# Antibody Fv substitutions against pullulanase

A lone phenylalanine stands out from a helix face lined with alanines in the target, a pullulanase from Bacillales, in a sequence that may be a single domain of the enzyme. Glutamates lie toward both ends of this helical stretch, and the N-terminal strand runs alongside.

Target sequence: MEIKEVKVDKIKDPFGILSGQRYEFLLNVEVDEEDELFTPSGLYVRVVYAAAAEGSDSRIVTHEIRERGTDKVLDFELEEEELAEFAAFCSAHVAESDKK

Starting Fv: VH: DVQLQESGPSLVKPSQTLSLTCSVTGDTSKIRILSWIRKFPGNRLEYMGFVFLSGPSLYNPSLKSRISITRDTSKNQYYLDLNSVTTEDTATYYCANFHGVYWGQGTLVTVSA VL: DIVLTQSPATLSVTPGNSVSLSCRASQSIGNKLHWYQQKSHESPRLLIKYTNKLESGIPSRFSGSGSGTDFTLSINSVETEDFGMYFCQQFDPTRITFGGGTKLEIK

The predicted pose of the binder on its target:
């Protein structure tokens, strides 16, 4: 699964409940046509990413694999190695964005 | 299947920039994220950083603004630049994929006057 | 940074005996720990990923266990080819660190 395009928004926490900053990533991905997940309209992965706060690690809080166009959530999960790659991508992207 | 190979100078003078290349051959689709790791005399390993094929990179904070990891996708090459080196940067430098499955053979770089 | 402390620093063993190598993290890392072997003049070789998942091509005499802060690499019936350095690595995406290593040597 290869990450192509990204859209990122900060998740608001007006009541100060969450530790650290959370981000919503919408990551356009490509899979081989032979893959069980393949769809002509394409796929994206929605990732809620929590940036490290004091006493906690950076992590993916939740993820969803969705069909582009319909936004239908597909009943598949990312594997641990894929999750590690997506977490690394989110961390790198956040670090570059914070520099501005 | 896939092969990684480091190349560059074996001797660099203090205050200069250390520049290394990692060349990827074979099944290049196996490498989506390229990492640089170094081993100091005394067998201490340090993770230096990584770069995605798609662009984003992240560096070890201890290397701060001295480090740059880049790539040229048309050549299947990845690059390490380490600025303002000192003798403490003497190490064997490795490139590896993010998951640590594929490693280059390593290249010893000595920083000496 | 997350500090990984490996013990013992050196472990001498007669081939055929079994050994356990320790890696302790300064804070919880869940299961995000890999084990590597590095022989003289070679590159590191991934043995165990995610605490207990044996990498393809690695002999079944290697196994991993633990969670949180305490992790163990076990080698059942050490063979002469197993001597060398062993490193643990943890991976928070922004804080990847290695342990100081354990040297496994012939007794």
């Amino acid at each position: 699964m290869e990450i192509k395009e990204v859209k990122v928004d900060k998740i608001k926490d007006p009541f100060g409940i969450l530790s650290g900053q959370r981000y919503e990533f919408l990551l356009n991905v490509e899979v081989d046509e032979e893959d069980e997940l393949f769809t002509p309209s394409g796929l994206y992965v929605r990732v809620v990413y929590a940036a490290a706060a004091e006493g906690s690690d950076s992590r993916i809080v939740t993820h969803e694999i969705r069909e582009r166009g319909t936004d239908k959530v597909l009943d598949f999960e990312l594997e641990e190695e894929e999750l590690a790659e997506f977490a690394a991508f989110c961390s790198a992207h956040v670090a570059e964005s914070d520099k501005k | 299947d896939v092969q990684l190979q480091e190349s560059g100078p074996s001797l660099v003078k203090p205050s200069q920039t250390l520049s290394l290349t990692c060349s990827v051959t074979g099944d290049t689709s196996k490498i989506r994220i390229l990492s640089w790791i170094r081993k100091f005399p005394g067998n201490r390993l340090e993770y230096m950083g990584f770069v995605f094929l798609s662009g984003p990179s992240l560096y070890n904070p201890s290397l701060k603004s001295r480090i740059s990891i880049t790539r040229d996708t048309s050549k299947n090459q990845y690059y390490l630049d380490l600025n303002s080196v000192t003798t403490e940067d003497t190490a064997t430098y490795y490139c590896a994929n993010f998951h640590g499955v594929y490693w280059g053979q390593g290249t010893l770089v000595t920083v000496s006057a | 940074d997350i500090v990984l402390t490996q013990s013992p620093a050196t472990l001498s063993v007669t081939p055929g005996n079994s050994v356990s190598l320790s890696c302790r993290a300064s804070q919880s890392i869940g299961n995000k720990l890999h084990w590597y072997q590095q022989k003289s003049h070679e590159s590191p070789r991934l043995l165990i990923k995610y605490t207990n998942k044996l990498e393809s091509g690695i002999p079944s005499r290697f196994s991993g266990s633990g969670s949180g802060t305490d992790f163990t690499l076990s080698i059942n019936s050490v063979e002469t080819e197993d001597f060398g350095m062993y490193f643990c690595q943890q991976f928070d995406p922004t804080r990847i660190t290695f342990g100081g290593g354990t040297k496994l040597e012939i007794k």

All structures and outcomes here were computed, and none was measured in an experiment. Numbering is sequential along each chain and follows no antibody scheme. Binder residues are labelled VH or VL.

In the starting design, VH F50, F52, P56, L58 and F98 covered the helix face around target A88, A92 and the phenylalanine, F89. VH R32, VL K49 and VL K53 formed salt bridges with target E85, E81 and E80, respectively. Each trial was made from the best design up to that point, called the working design, and compared with it.

## Trial 1: VH R32->D with VL Y50->N, K53->Q and P93->K

VH R32 and VL K53 supplied the salt bridges to target E85 and E80. VL Y50 lay against target E80 and hydrogen-bonded to its backbone, while VL P93 rested on target A87.

Predicted binding was far weaker, and the variant could not be placed reliably on the target. Removing positive charges beside glutamates and putting an aspartate near target E85 probably hurt, though the effects of the four substitutions could not be separated.

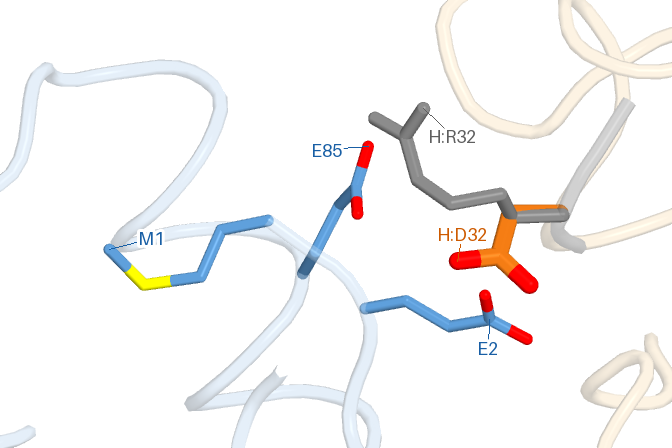
VH R32->D near target M1, E2 and E85, with the variant laid onto the earlier pose, the old side chain gray, the new one orange and target residues blue. Throughout, dashed lines are the polar contacts of just the one model drawn; the text goes by what most predictions agree on, which may be fewer bonds.

## Trial 2: VH F52->K and L58->F

In CDR-H2, VH F52 sat against target A88 and F89, and VH L58 against target S91 and A92.

The pair was predicted to weaken binding. The Fv adopted a different pose, in which VH K52 met target D75 and E77 and VH F58 found no lasting partner. A charged lysine is a poor match for a nonpolar helix face, which may explain the move toward acidic residues.

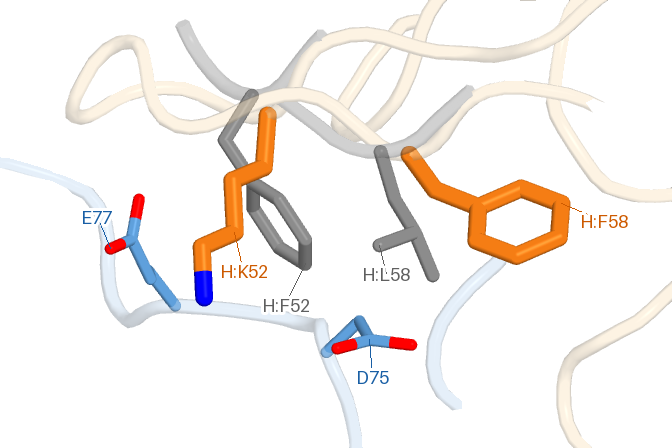
VH F52->K and L58->F with target D75 and E77, the old binder laid onto the new pose.

## Trial 3: VH I33->V, S57->T and G100->M with VL R95->L

VH I33 leaned on target E85, and the backbone of VH S57 hydrogen-bonded to target E96. Neither VH G100 nor VL R95 touched the target consistently.

With these four changes, predicted binding was weaker. VH T57 still hydrogen-bonded to target E96, but VH V33, VH M100 and VL L95 held no contacts, and VL N31 lost its hydrogen bond to target E80. The CDR3 substitutions may have disturbed the loops indirectly, but the cause remained uncertain.

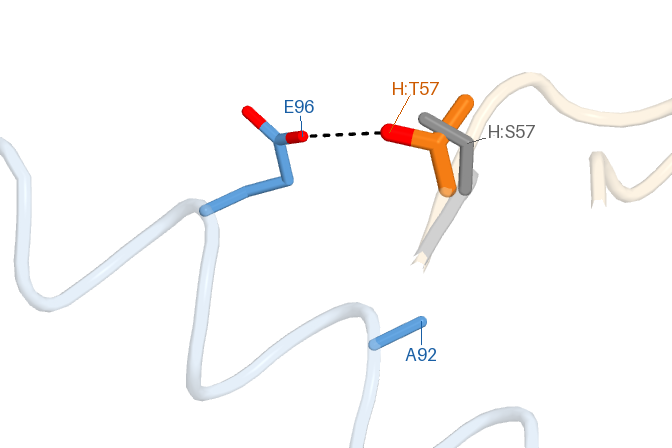
VH S57->T beside target A92 and E96.

## Trial 4: VL N31->Y

VL N31, in CDR-L1, made a hydrogen bond to target E80.

Predicted binding was about the same, and the working design was retained. The tyrosine both hydrogen-bonded to target E80 and lay against it, while the salt bridge from VL K53 to that glutamate disappeared. The gain and the loss may have cancelled.

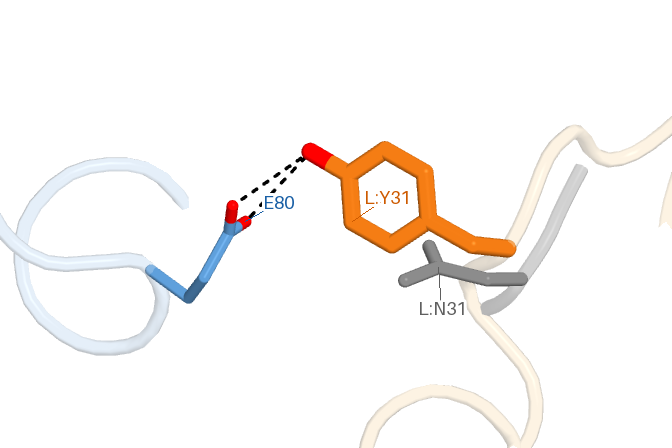
VL N31->Y next to target E80.

## Trial 5: VL T94->D

VL T94, in CDR-L3, rested against target S91.

This single substitution was predicted to weaken binding greatly, and no dependable pose emerged. Aspartate lacks the methyl group of threonine and brings a negative charge toward an already acidic target. Repulsion or the cost of partly burying that charge is a plausible cause.

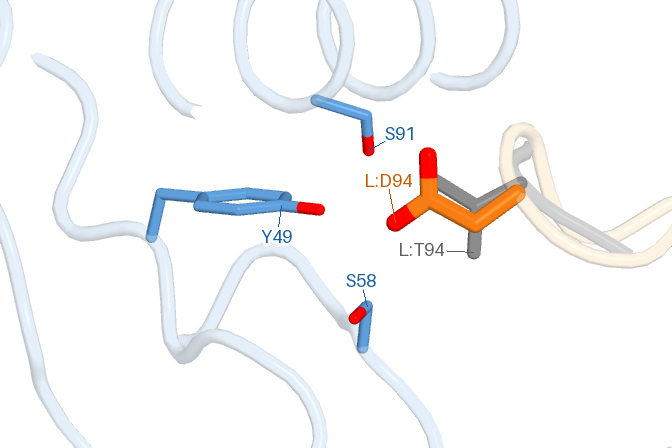
VL T94->D near target Y49, S58 and S91, with the variant laid onto the earlier pose.

## Trial 6: VH I33->V, P56->A, S57->A and L58->V

VH I33 touched target E85. In CDR-H2, VH P56 covered target F89 and A92, the VH S57 backbone bonded to target E96, and VH L58 met target S91 and A92.

The result was much weaker predicted binding, with no trustworthy placement of the Fv. Every substitution made a side chain smaller, so together they may have left too little surface to hold the helix.

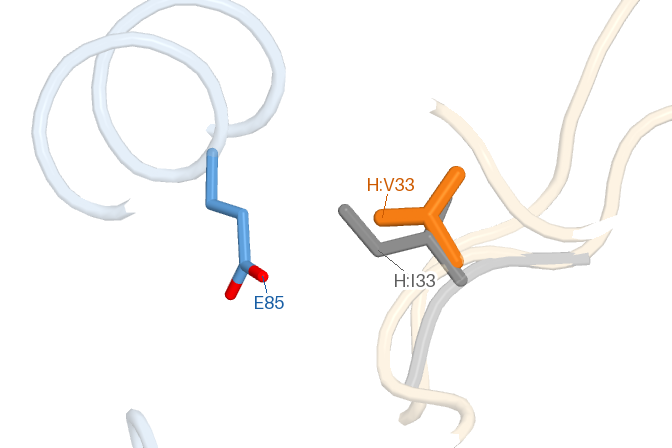
VH I33->V near target E85, with the variant laid onto the earlier pose.

## Trial 7: VL S28->K

VL S28, in CDR-L1, had no persistent contact with the target.

The substitution left predicted binding essentially unchanged and was not kept. The lysine did not reach the target either, suggesting that added positive charge does little without an acidic partner close by.

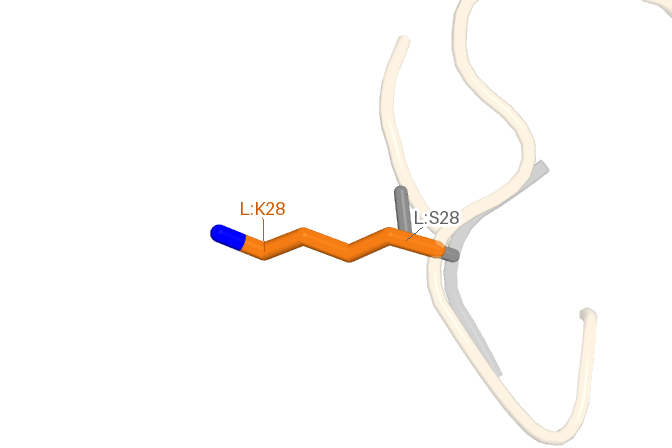
VL S28->K, with no target residue near enough to be drawn.

## Trial 8: VL P93->L

VL P93, in CDR-L3, sat on target A87.

Leucine here was predicted to weaken binding. It contacted target D57 instead of A87. The compact proline ring restrains the backbone and fits well against an alanine, so a longer, more flexible residue may have altered how the loop was seated.

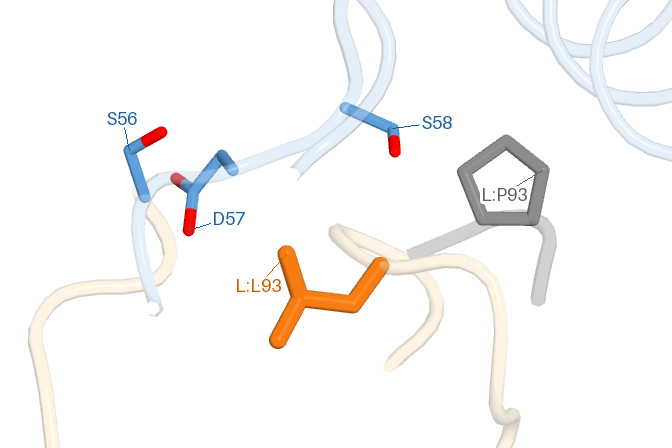
VL P93->L with target S56, D57 and S58, the old binder laid onto the new pose.

## Trial 9: VH S54->I

VH S54, in CDR-H2, only grazed target I3 and F89.

Predicted binding was stronger, and this variant became the working design. The isoleucine packed against both residues, which form a hydrophobic patch where the N-terminal strand meets the helix. A branched nonpolar side chain probably covered surface that the small, polar serine had left exposed.

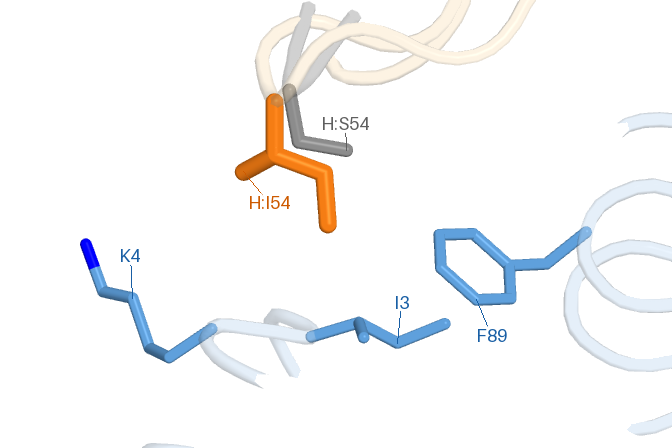
VH S54->I beside target I3, K4 and F89.

## Trial 10: VH L53->S with VL Y50->F

VH L53 made only glancing contact with target E2. VL Y50 lay on target E80 and hydrogen-bonded to its backbone.

Together the substitutions were predicted to strengthen binding, and both were carried forward. VH S53 still only brushed target E2, while VL F50 gave up the hydrogen bond and lay across target E80 and E81. VH P56 gained contact with target H93 and E96, and VH H99 bonded to the backbone of target E81, although VH I54 slipped off target I3 and F89.

Losing the tyrosine hydroxyl may have let the Fv settle differently along the helix, and serine may suit an acidic neighbour better than leucine. Neither substitution was tested alone.

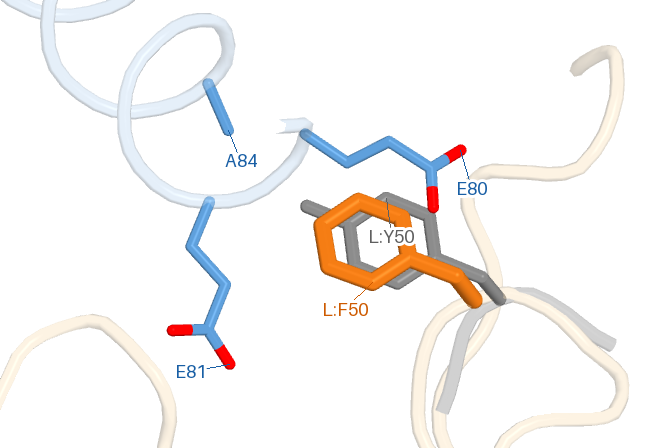
VL Y50->F with target E80, E81 and A84.

## Trial 11: VH I33->V, P56->I and S57->A with VL D92->T

In the working design, VH I33 touched target E85, and VH P56 lay against target F89, A92, H93 and E96. VH S57 hydrogen-bonded to target E96, and VL D92 rested on target S56.

This combination gave stronger predicted binding and became the working design. VH V33 stayed on target E85, and VH I56 covered target F89, A92 and H93. VH A57 lost the bonding to target E96, and VL T92 only skimmed target S56. Elsewhere, VH F52 and I54 reached target I3, VH R32 shifted from target E2 to M1, and VH H99 lost its hydrogen bond to target E85.

Better hydrophobic packing around target F89 and one less negative charge are both possible reasons. VH I33->V and S57->A had also been part of trial 6, so neither was prohibitive in itself.

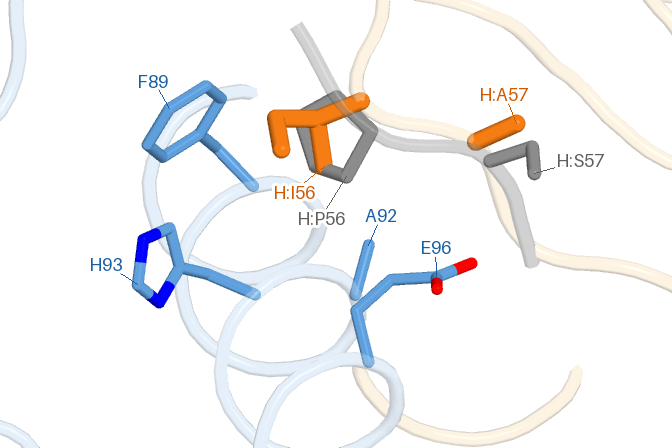
VH P56->I and S57->A with target F89, A92, H93 and E96.

## Trial 12: VH R32->K and F98->V

VH R32 formed its salt bridge with target E85 and touched target M1. VH F98, in CDR-H3, lay over target E85 and A88.

Predicted binding became far weaker. VH K32 touched target M1 and E2 but made no salt bridge, and VH V98 fell out of contact. VH F50 and F52 lost target A92 and I3, respectively, although VH H99 regained its hydrogen bond to target E85. Lysine probably could not reproduce the reach and geometry of arginine, and valine seemed too short to replace the ring. Either could have dominated.

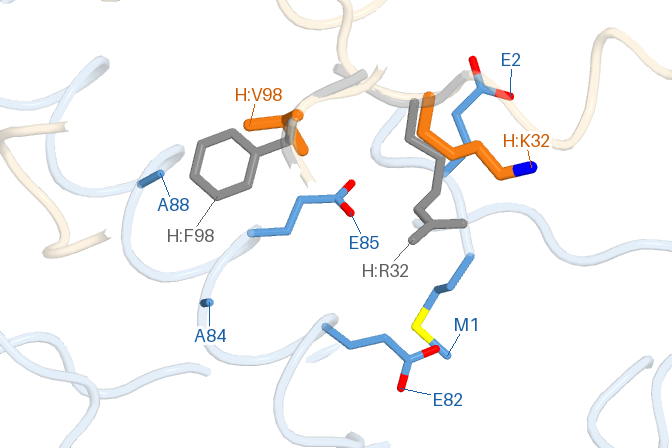
VH R32->K and F98->V with target M1, E2, E82, A84, E85 and A88.

## Trial 13: VH S53->L, I54->S and I56->P with VL F50->Y

These substitutions restored four starting residues. By now VH S53 hydrogen-bonded to target E2, VH I54 covered target I3, K4 and F89, and VH I56 covered target F89, A92 and H93. VL F50 lay along target E80, E81 and A84.

The reversions were predicted to weaken binding sharply. VH L53 and S54 kept only marginal contacts, though VH P56 touched the same residues as the isoleucine had. VL Y50 regained its bond to the target E80 backbone but lost target A84, while VH F52 left target I3 and VH V33 left target E85. A looser hold on the N-terminal strand probably contributed.

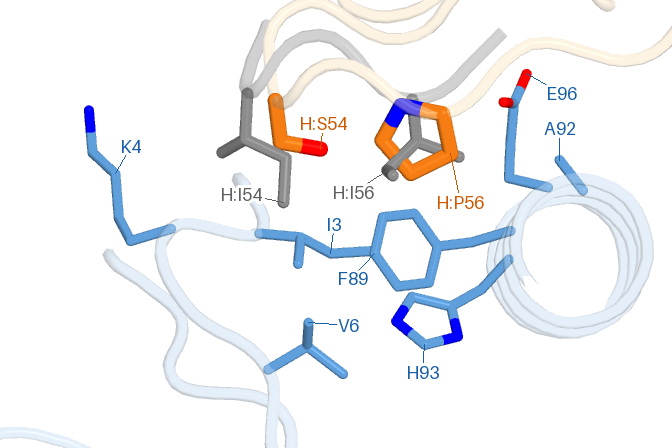
VH I56->P and I54->S with target I3, K4, V6, F89, A92, H93 and E96.

## Trial 14: VH I56->G and H99->N

VH I56 sat on target F89, A92 and H93. VH H99 lay against target E81 and E85 and hydrogen-bonded to the E81 backbone.

Weaker predicted binding followed. VH G56 lost target F89 and merely skirted A92, H93 and E96, while VH N99 hardly reached target E81. VH F50 and F52 again lost target A92 and I3. Both replacements were smaller, and they likely thinned the packing at opposite ends of the helix.

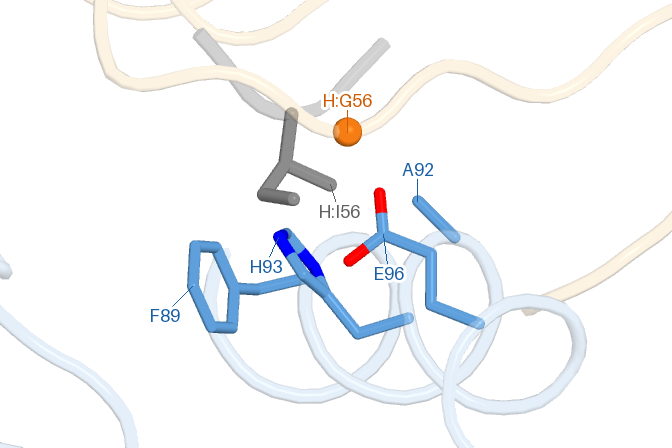
VH I56->G near target F89, A92, H93 and E96.

## Trial 15: VH F52->Y with VL P93->N

VH F52 nestled against target I3, A88 and F89. VL P93 sat on target A87, with its backbone hydrogen-bonded to target S91.

Predicted binding was much weaker for this pair. VH Y52 remained on target A88 and F89 and added hydrogen bonds to the backbone of target E85 and F89, but lost target I3. VL N93 made no lasting contact, and VH F50 lost target A92. The hydroxyl may have been awkward in a nonpolar spot, but replacing the proline had also been unfavorable in trial 8, so the tyrosine could not be blamed alone.

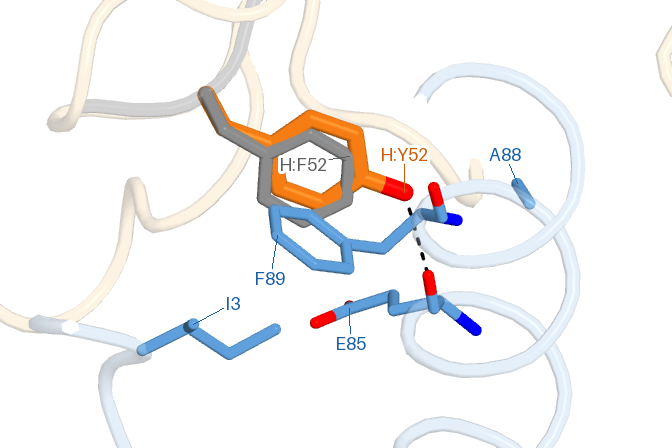
VH F52->Y with target I3, E85, A88 and F89.

## Trial 16: VH T28->S, I56->A and V101->K with VL F50->Y

VH T28 and V101 had no regular target contacts. VH I56 spanned target F89, A92 and H93, and VL F50 spanned target E80, E81 and A84.

The set was predicted to weaken binding. VH S28 and K101 stayed clear of the target, and VH A56 held only target F89. VL Y50 bonded to the target E80 backbone but lost E81 and A84, and VL F91 also left target A84. The reduced packing probably outweighed the added hydrogen bonding, including a restored bond from VH H99 to target E85.

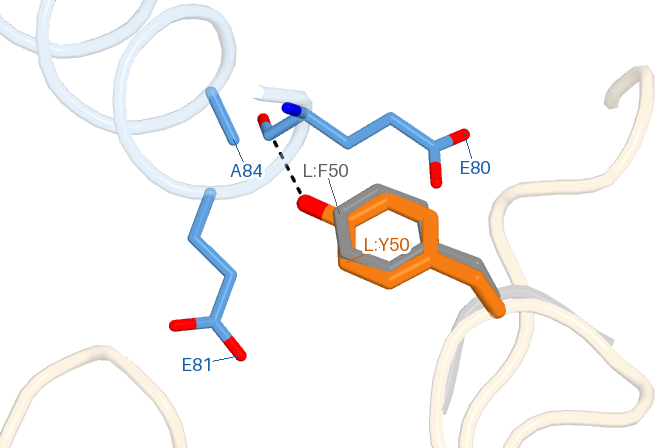
VL F50->Y with target E80, E81 and A84.

## Trial 17: VH I54->S

VH I54 packed against target I3, K4 and F89.

On its own, the return to serine made predicted binding weaker. VH S54 only grazed target F89, and VH F52 lost target I3 as well. This mirrored trial 9 and suggested that the isoleucine both covered the patch and helped keep its neighbour in place.

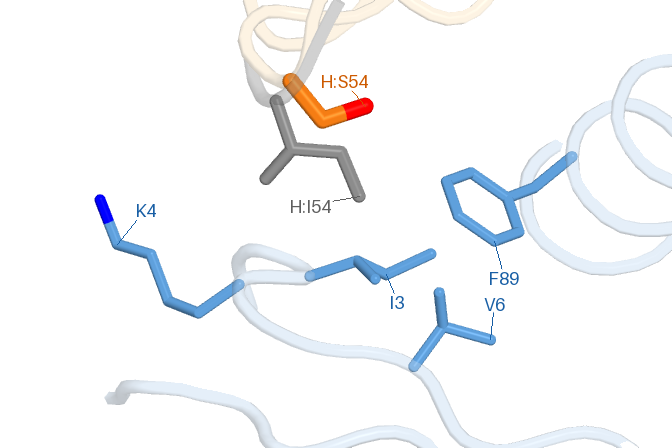
VH I54->S near target I3, K4, V6 and F89.

## The final design

The best design overall came from trial 11. It carried VH I33->V, L53->S, S54->I, P56->I and S57->A, with VL Y50->F and D92->T. Its predicted binding was far stronger than that of the starting Fv, and its interface was modelled with confidence.

Final Fv: VH: DVQLQESGPSLVKPSQTLSLTCSVTGDTSKIRVLSWIRKFPGNRLEYMGFVFSIGIALYNPSLKSRISITRDTSKNQYYLDLNSVTTEDTATYYCANFHGVYWGQGTLVTVSA VL: DIVLTQSPATLSVTPGNSVSLSCRASQSIGNKLHWYQQKSHESPRLLIKFTNKLESGIPSRFSGSGSGTDFTLSINSVETEDFGMYFCQQFTPTRITFGGGTKLEIK

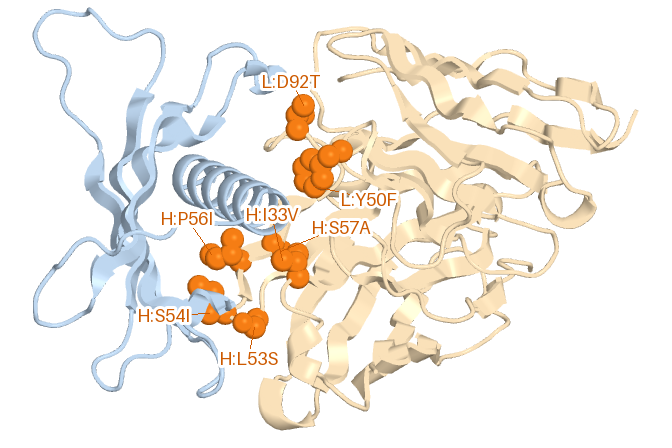
The final complex, with the target pale blue, the binder pale orange and side chains that differ from the start as orange spheres.

## What the target asks of a binder

The predictions favored generous nonpolar coverage of target F89, I3 and the helix alanines. Isoleucine at VH 54 had the clearest support, having been tested alone in both directions. Evidence for isoleucine at VH 56 and phenylalanine at VH 52, VH 98 and VL 50 came from combined substitutions. VH F50 and VL F91 completed the cover over target A88, A92 and A84, but were never varied.

Around this core, the favored designs paired VH R32 with target E85, VL K49 with E81 and VL K53 with E80. VH H99 lay between target E81 and E85, and the small, polar VH S53 met target E2. In CDR-L3, the predictions preferred proline at VL 93, against target A87, and the neutral threonine at VL 94.

They disfavored aspartate at VL 94, and variants that shrank the side chains on the helix face or put charge into that nonpolar core. A lysine out of reach of the target brought no predicted gain, and extra hydrogen bonds did not rescue variants that had lost packing.